# Side-chain swaps in a nanobody against ribosomal subunit interface protein

The target, ribosomal subunit interface protein: MKVQINTDKNIEGSARLESYFAAETEKSLDRFQDKITRVEIHFGDENGEKFSLHDKKCVIEVRPVKLQPITVTEHAESLEKAFSGALAKAKKSLTTTFEKIKEH

The starting nanobody, numbered sequentially along its chain: QVKLQQSGGGLVQPGGSLRLSCAASESVPGVLAWGWYRQAPGNQRELVATIFVNGMIEYADSVKGRFTISRDNAKNTVYLQMNNLEPGDTAVYYCNLLPFSTTRFSVEYWGQGTQVTVSS

All structures and changes in binding described here were predicted by computer, and none was measured experimentally.

## E108Q

Swapping E108 in the nanobody's CDR3 for glutamine strengthened the modelled interaction. The glutamate had formed a salt bridge with target R16. The neutral amide, which can both donate and accept hydrogen bonds, bonded to R16 and to the backbone of target E12. The pose shifted too, bringing binder L32 against target F21. This variant became the template for further swaps.

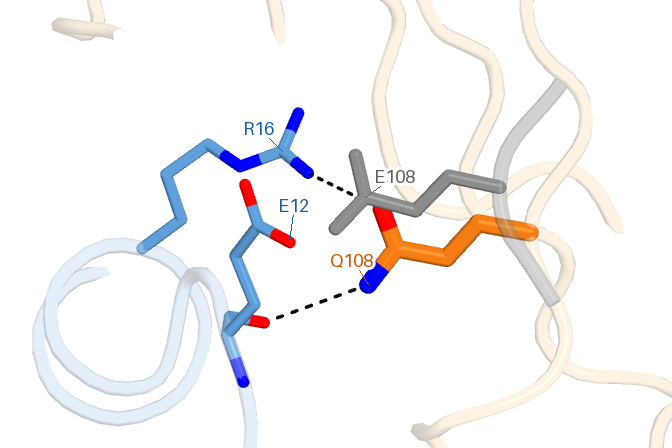
E108Q, with the old side chain in gray, the new one in orange, and target E12 and R16 in blue. Only one of the repeated predictions is pictured each time, with dashes for its possible hydrogen bonds; only those that persist from model to model count as bonds in the text.

## L32Y

L32Y, in CDR1, ranked far worse than the template. Leucine had rested against target Y20 and F21, whereas the variant could not be placed reliably. The larger ring may have been hard to accommodate in this template.

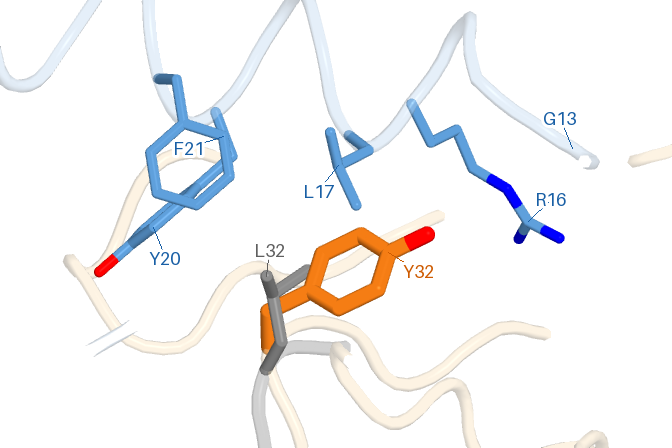
L32Y near target R16, L17, Y20 and F21.

## L98T

The CDR3 swap L98T was predicted to be damaging. It traded hydrophobic contact with target L17 for a hydrogen bond to target R16, while binder Q108 lost its own bond to that arginine. The new polar contact apparently did not repay those losses.

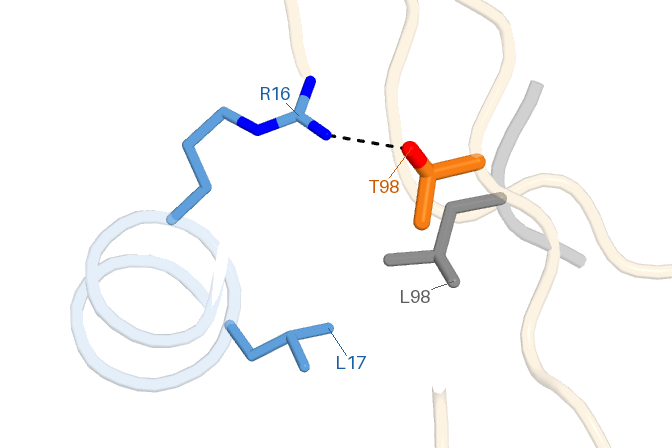
L98T beside target R16 and L17.

## L32Y+F105W

Pairing L32Y with F105W in CDR3 made the modelled interaction much weaker. Both original residues had touched target F21, and F105 had also reached target I11, L17 and L79. No dependable pose emerged. Since L32Y alone had also fared badly, the result said little about tryptophan.

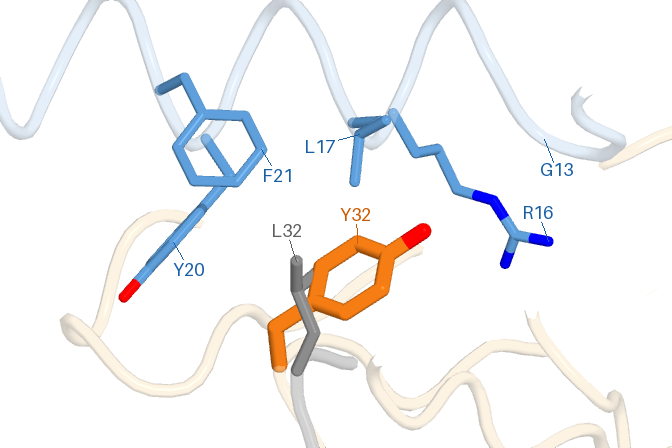
The L32Y swap of this pair, with target R16, L17, Y20 and F21.

## N54W

With N54W in CDR2, the design ranked far worse. Asparagine had lain against target Y20 and E24 and hydrogen-bonded to the latter. The variant's pose was uncertain, but a bulky indole is plausibly a poor substitute for a small polar amide here.

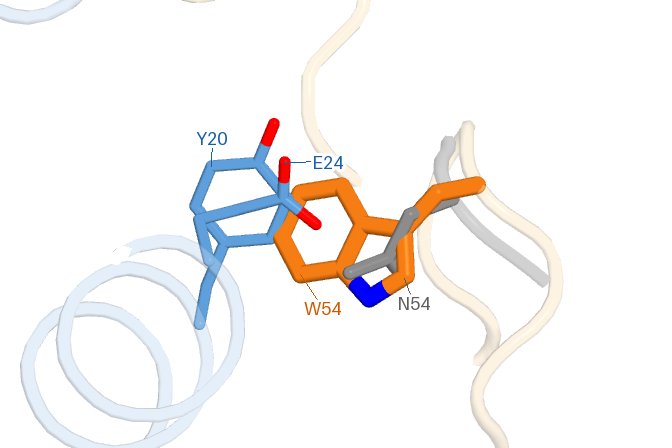
N54W laid onto the template's pose, near target Y20 and E24.

## M56S

M56S, also in CDR2, weakened the modelled interaction. Methionine had stretched across S19 and A23 on a target helix, while serine, probably too short, made no lasting contact. Binder N54 also stopped packing against target E24.

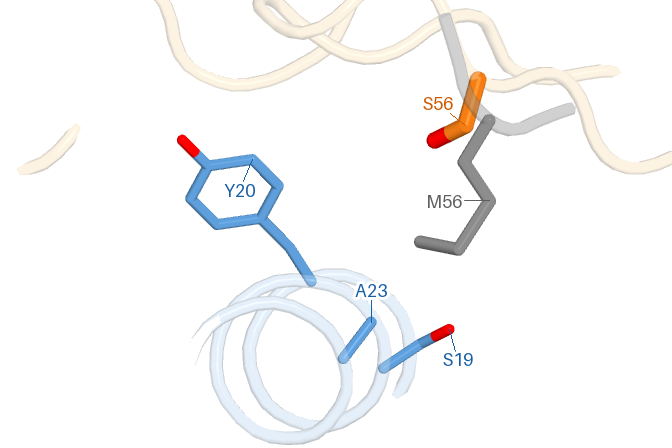
M56S with target S19, Y20 and A23.

## N54M+E58S

The CDR2 pair N54M+E58S was predicted to be very damaging. In the template, N54 had hydrogen-bonded to target E24, and E58 to target S19. Losing these polar partners may have mattered, although without a reliable pose or single swaps the blame could not be divided.

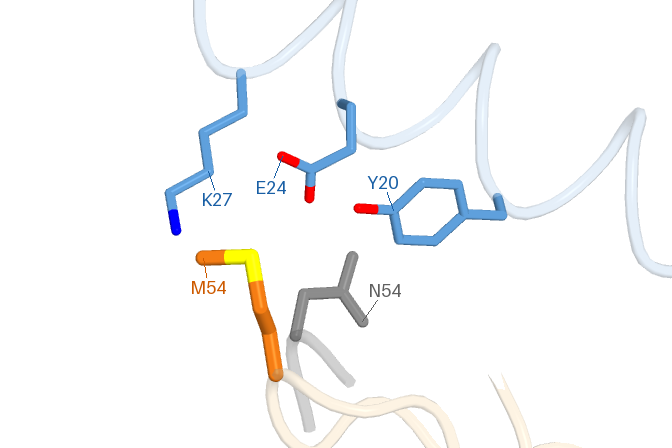
N54M overlaid on the template's pose, with target Y20, E24 and K27.

## F100V

Shrinking CDR3 residue F100 to valine gave a variant that ranked worse. The ring had contacted target Y20, F21 and E80, and valine retained only E80. Hydrophobic character seemed insufficient without the reach to meet the target's aromatic residues.

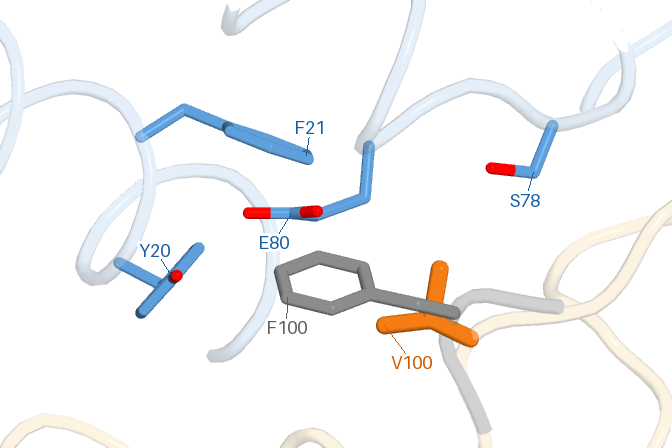
F100V among target Y20, F21, S78 and E80.

## F52L+F100L

The modelled interaction became much weaker with F52L+F100L. F52 in CDR2 had covered target R16 and Y20, and F100 had also leaned on Y20. The variant had no trustworthy placement. Branched leucines may pack less well here than flat rings, at either position or both.

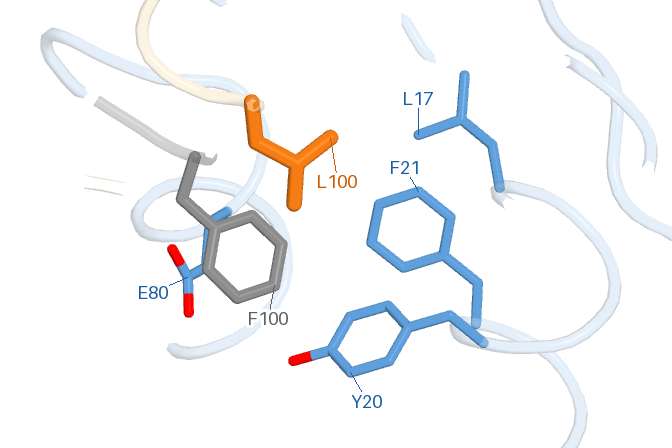
F100L with target L17, Y20, F21 and E80.

## F52Y+E58I

F52Y+E58I, both in CDR2, ranked worse. Tyrosine preserved the ring's contacts and added a hydrogen bond to the backbone of target R16. Isoleucine, unable to reproduce glutamate's hydrogen bond, only grazed target S19, and binder L32, M56 and L98 lost some of their earlier packing. Neither swap's effect was isolated.

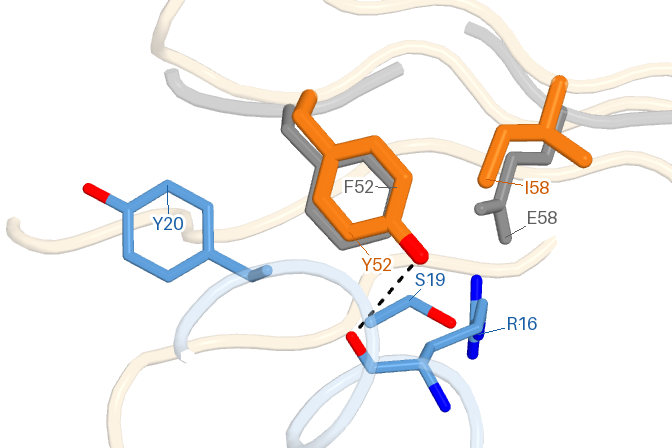
F52Y+E58I alongside target R16, S19 and Y20.

## T50A+E58Y

Another CDR2 pair, T50A+E58Y, was predicted to be highly damaging. T50 had sat against target R16, and E58 had bonded to target S19. Less packing around the arginine or added bulk near the serine could be responsible, but the pose was too uncertain to tell.

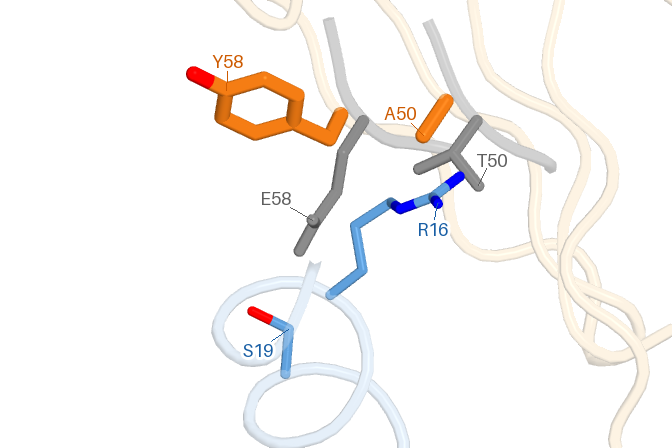
T50A+E58Y with target R16 and S19.

## T50Q+N54P

T50Q+N54P ranked far below the template. It put a longer side chain where threonine had met target R16, and removed the amide that had bonded to target E24. Proline might also have distorted CDR2, though no reliable pose was available to show this.

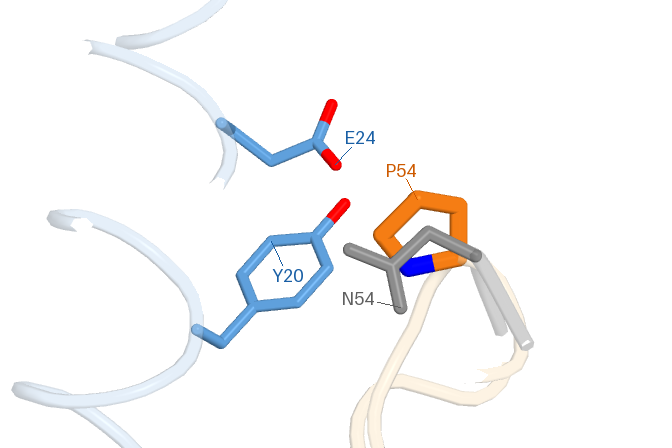
N54P laid onto the template's pose, beside target Y20 and E24.

## P99A+F105W

The CDR3 pair P99A+F105W was predicted to be advantageous. F105 had occupied a hydrophobic patch formed by target I11, L17, F21 and L79. In a shifted pose, tryptophan kept I11 and L79 and extended to target T7, K9, F43, G44, D45 and K56. It also hydrogen-bonded to D45, as the NH of an indole ring allows, while the backbone of binder T102 bonded to K56.

Binder position 99 made no consistent contact before or after, but removing proline may have let the loop rearrange, so the credit belonged to the pair. Both swaps joined E108Q in the template.

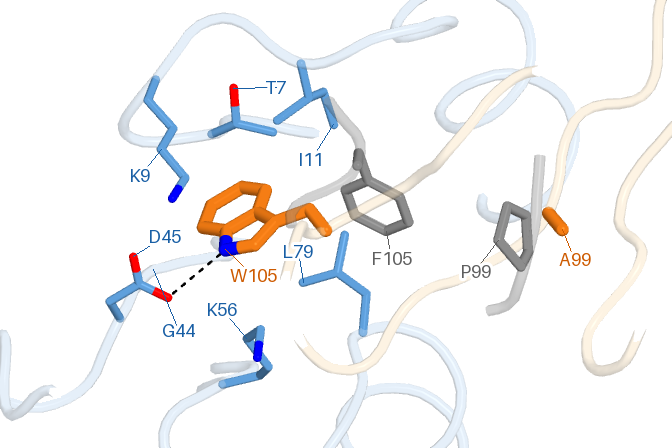
P99A+F105W with target T7, K9, I11, G44, D45, K56 and L79.

## A33E

A33E in CDR1 sharply weakened the modelled interaction. Alanine had only brushed target R16. An acid near that arginine might suggest a salt bridge, yet the variant found no convincing pose. Perhaps there was too little room for glutamate.

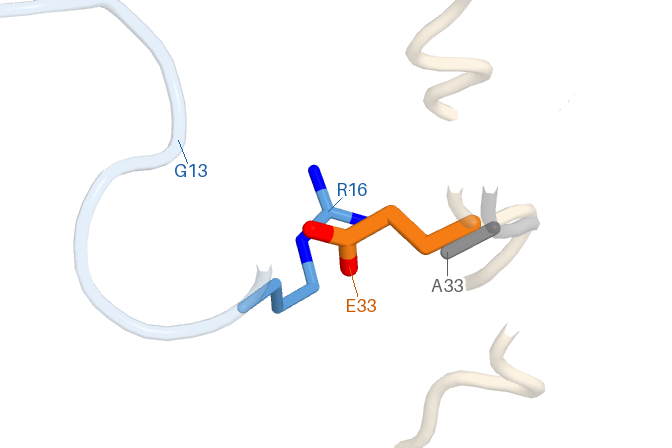
A33E superimposed on the template's pose, near target G13 and R16.

## F52H+S106L

The variant carrying F52H+S106L ranked far worse. F52 had lain against target R16 and Y20, and S106 in CDR3 had hydrogen-bonded to the backbone of target E12. Histidine offers a smaller, more polar ring and leucine lacks a hydroxyl, but the uncertain pose left the cause open.

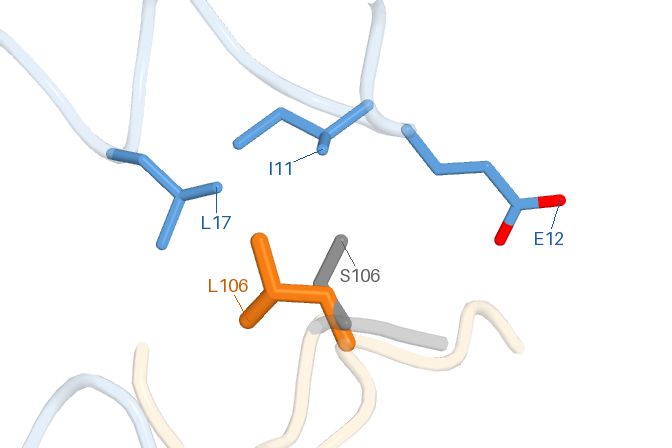
S106L laid onto the template's pose, with target I11, E12 and L17.

## L32Y+N96D

Combining L32Y with N96D in CDR3 made the modelled interaction stronger. Aspartate turned a hydrogen bond with target R16 into a salt bridge. Tyrosine kept leucine's contacts with target L17 and Y20, though not R16, and binder S106 and Q108 lost their hydrogen bonds to target E12 and R16, respectively.

L32Y had been very damaging in the earlier predictions, so its effect probably depended on context, whether the new charge or the shifted pose. It was not shown to help on its own. Both swaps entered the template.

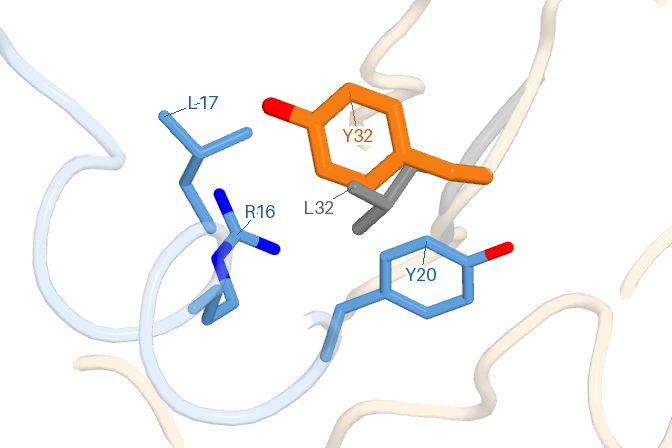
L32Y with target R16, L17 and Y20.

## F100K+T102K

Placing lysines in CDR3 with F100K+T102K was predicted to be severely damaging. K100 formed a salt bridge with target E80 but gave up the ring's contacts with target L17, Y20, F21 and L79. K102 lost the backbone bond to target K56 and scarcely reached target E77, and binder W105 lost its bond to target D45. Complementary charge seemed a poor exchange for all this.

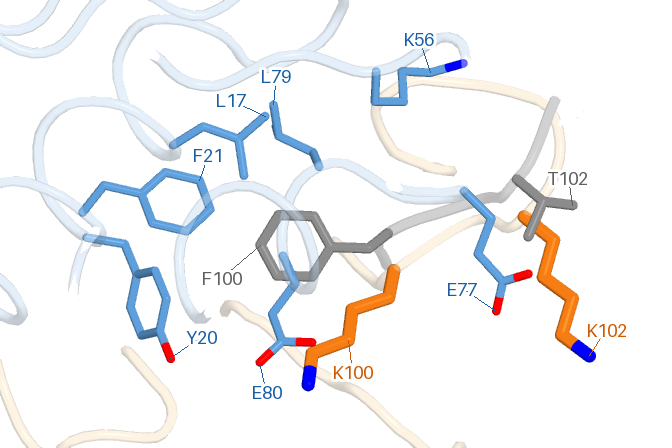
F100K+T102K among target L17, Y20, F21, K56, E77, L79 and E80.

## D96S+L98F

D96S+L98F in CDR3 ranked worse. Serine gave up the salt bridge to target R16, while phenylalanine kept leucine's contact with R16 and added target G13. The arginine changed partners on the binder, leaving framework Y37 and bonding to T50 and E58. That arrangement may have been less favorable, though either swap could have caused it.

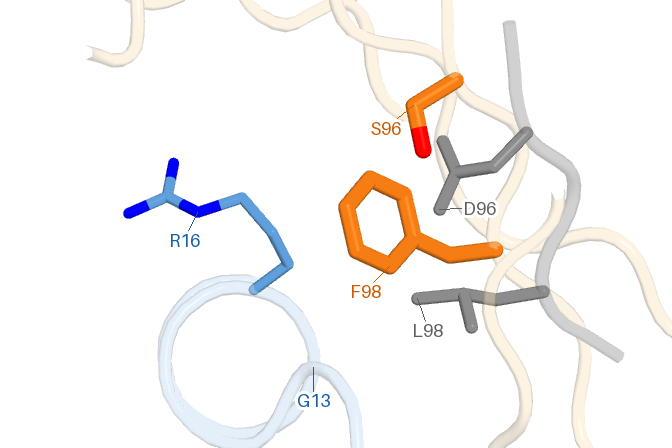
D96S+L98F beside target G13 and R16.

## M56V

The modelled interaction got weaker with M56V in CDR2. Where methionine had spanned target S19 and A23, valine merely skimmed A23, and binder F100 lost touch with target L79. As with serine, insufficient length was a likely explanation.

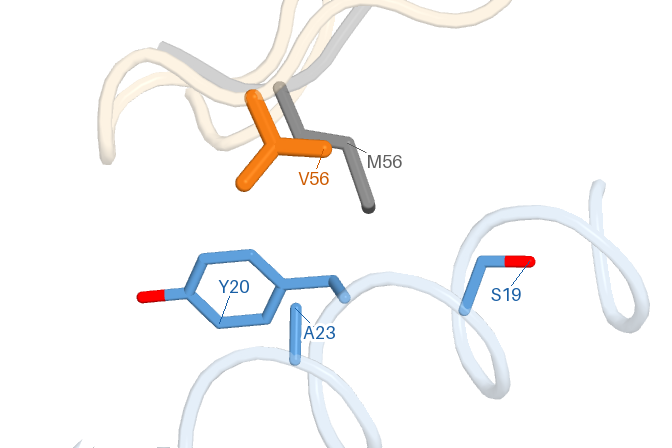
M56V near target S19, Y20 and A23.

## L32Y+N96D+P99A+F105W+E108Q

The best design carried L32Y+N96D+P99A+F105W+E108Q. It ranked far better than the starting nanobody, and its interface was predicted with moderate confidence.

Its sequence: QVKLQQSGGGLVQPGGSLRLSCAASESVPGVYAWGWYRQAPGNQRELVATIFVNGMIEYADSVKGRFTISRDNAKNTVYLQMNNLEPGDTAVYYCDLLAFSTTRWSVQYWGQGTQVTVSS

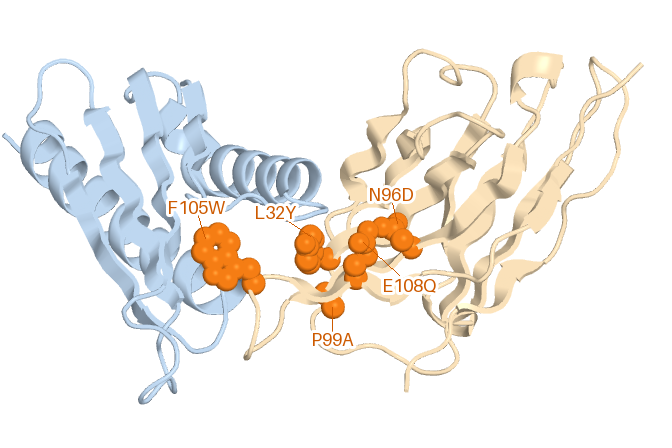
The whole final complex, with the target in pale blue, the nanobody in pale orange and the swapped side chains as orange spheres.

## What this target wants from a binder

The predictions favored surrounding target R16 with an acid at binder position 96, a hydrogen bond from Y37, and packing from L47, T50, F52 and L98. Placement of the charge appeared to matter, since glutamine was preferred to glutamate at binder position 108, and alanine to glutamate at 33.

They also favored aromatic side chains: binder F52 and F100 against target Y20, and W105, introduced with A99, reaching toward target D45. Along the target helix, the preferred binder residues were a small hydrogen-bonding amide at 54 and a long, flexible methionine at 56. Binder Y32 was accepted only alongside the other retained swaps.

The predictions argued against shortening binder positions 56 or 100, adding bulk at 54, or trading hydrophobic packing at 98 or 100 for a polar contact. Every pair that altered binder T50, F52, E58 or S106 also ranked worse, so keeping those residues is the cautious choice, although none was tested alone.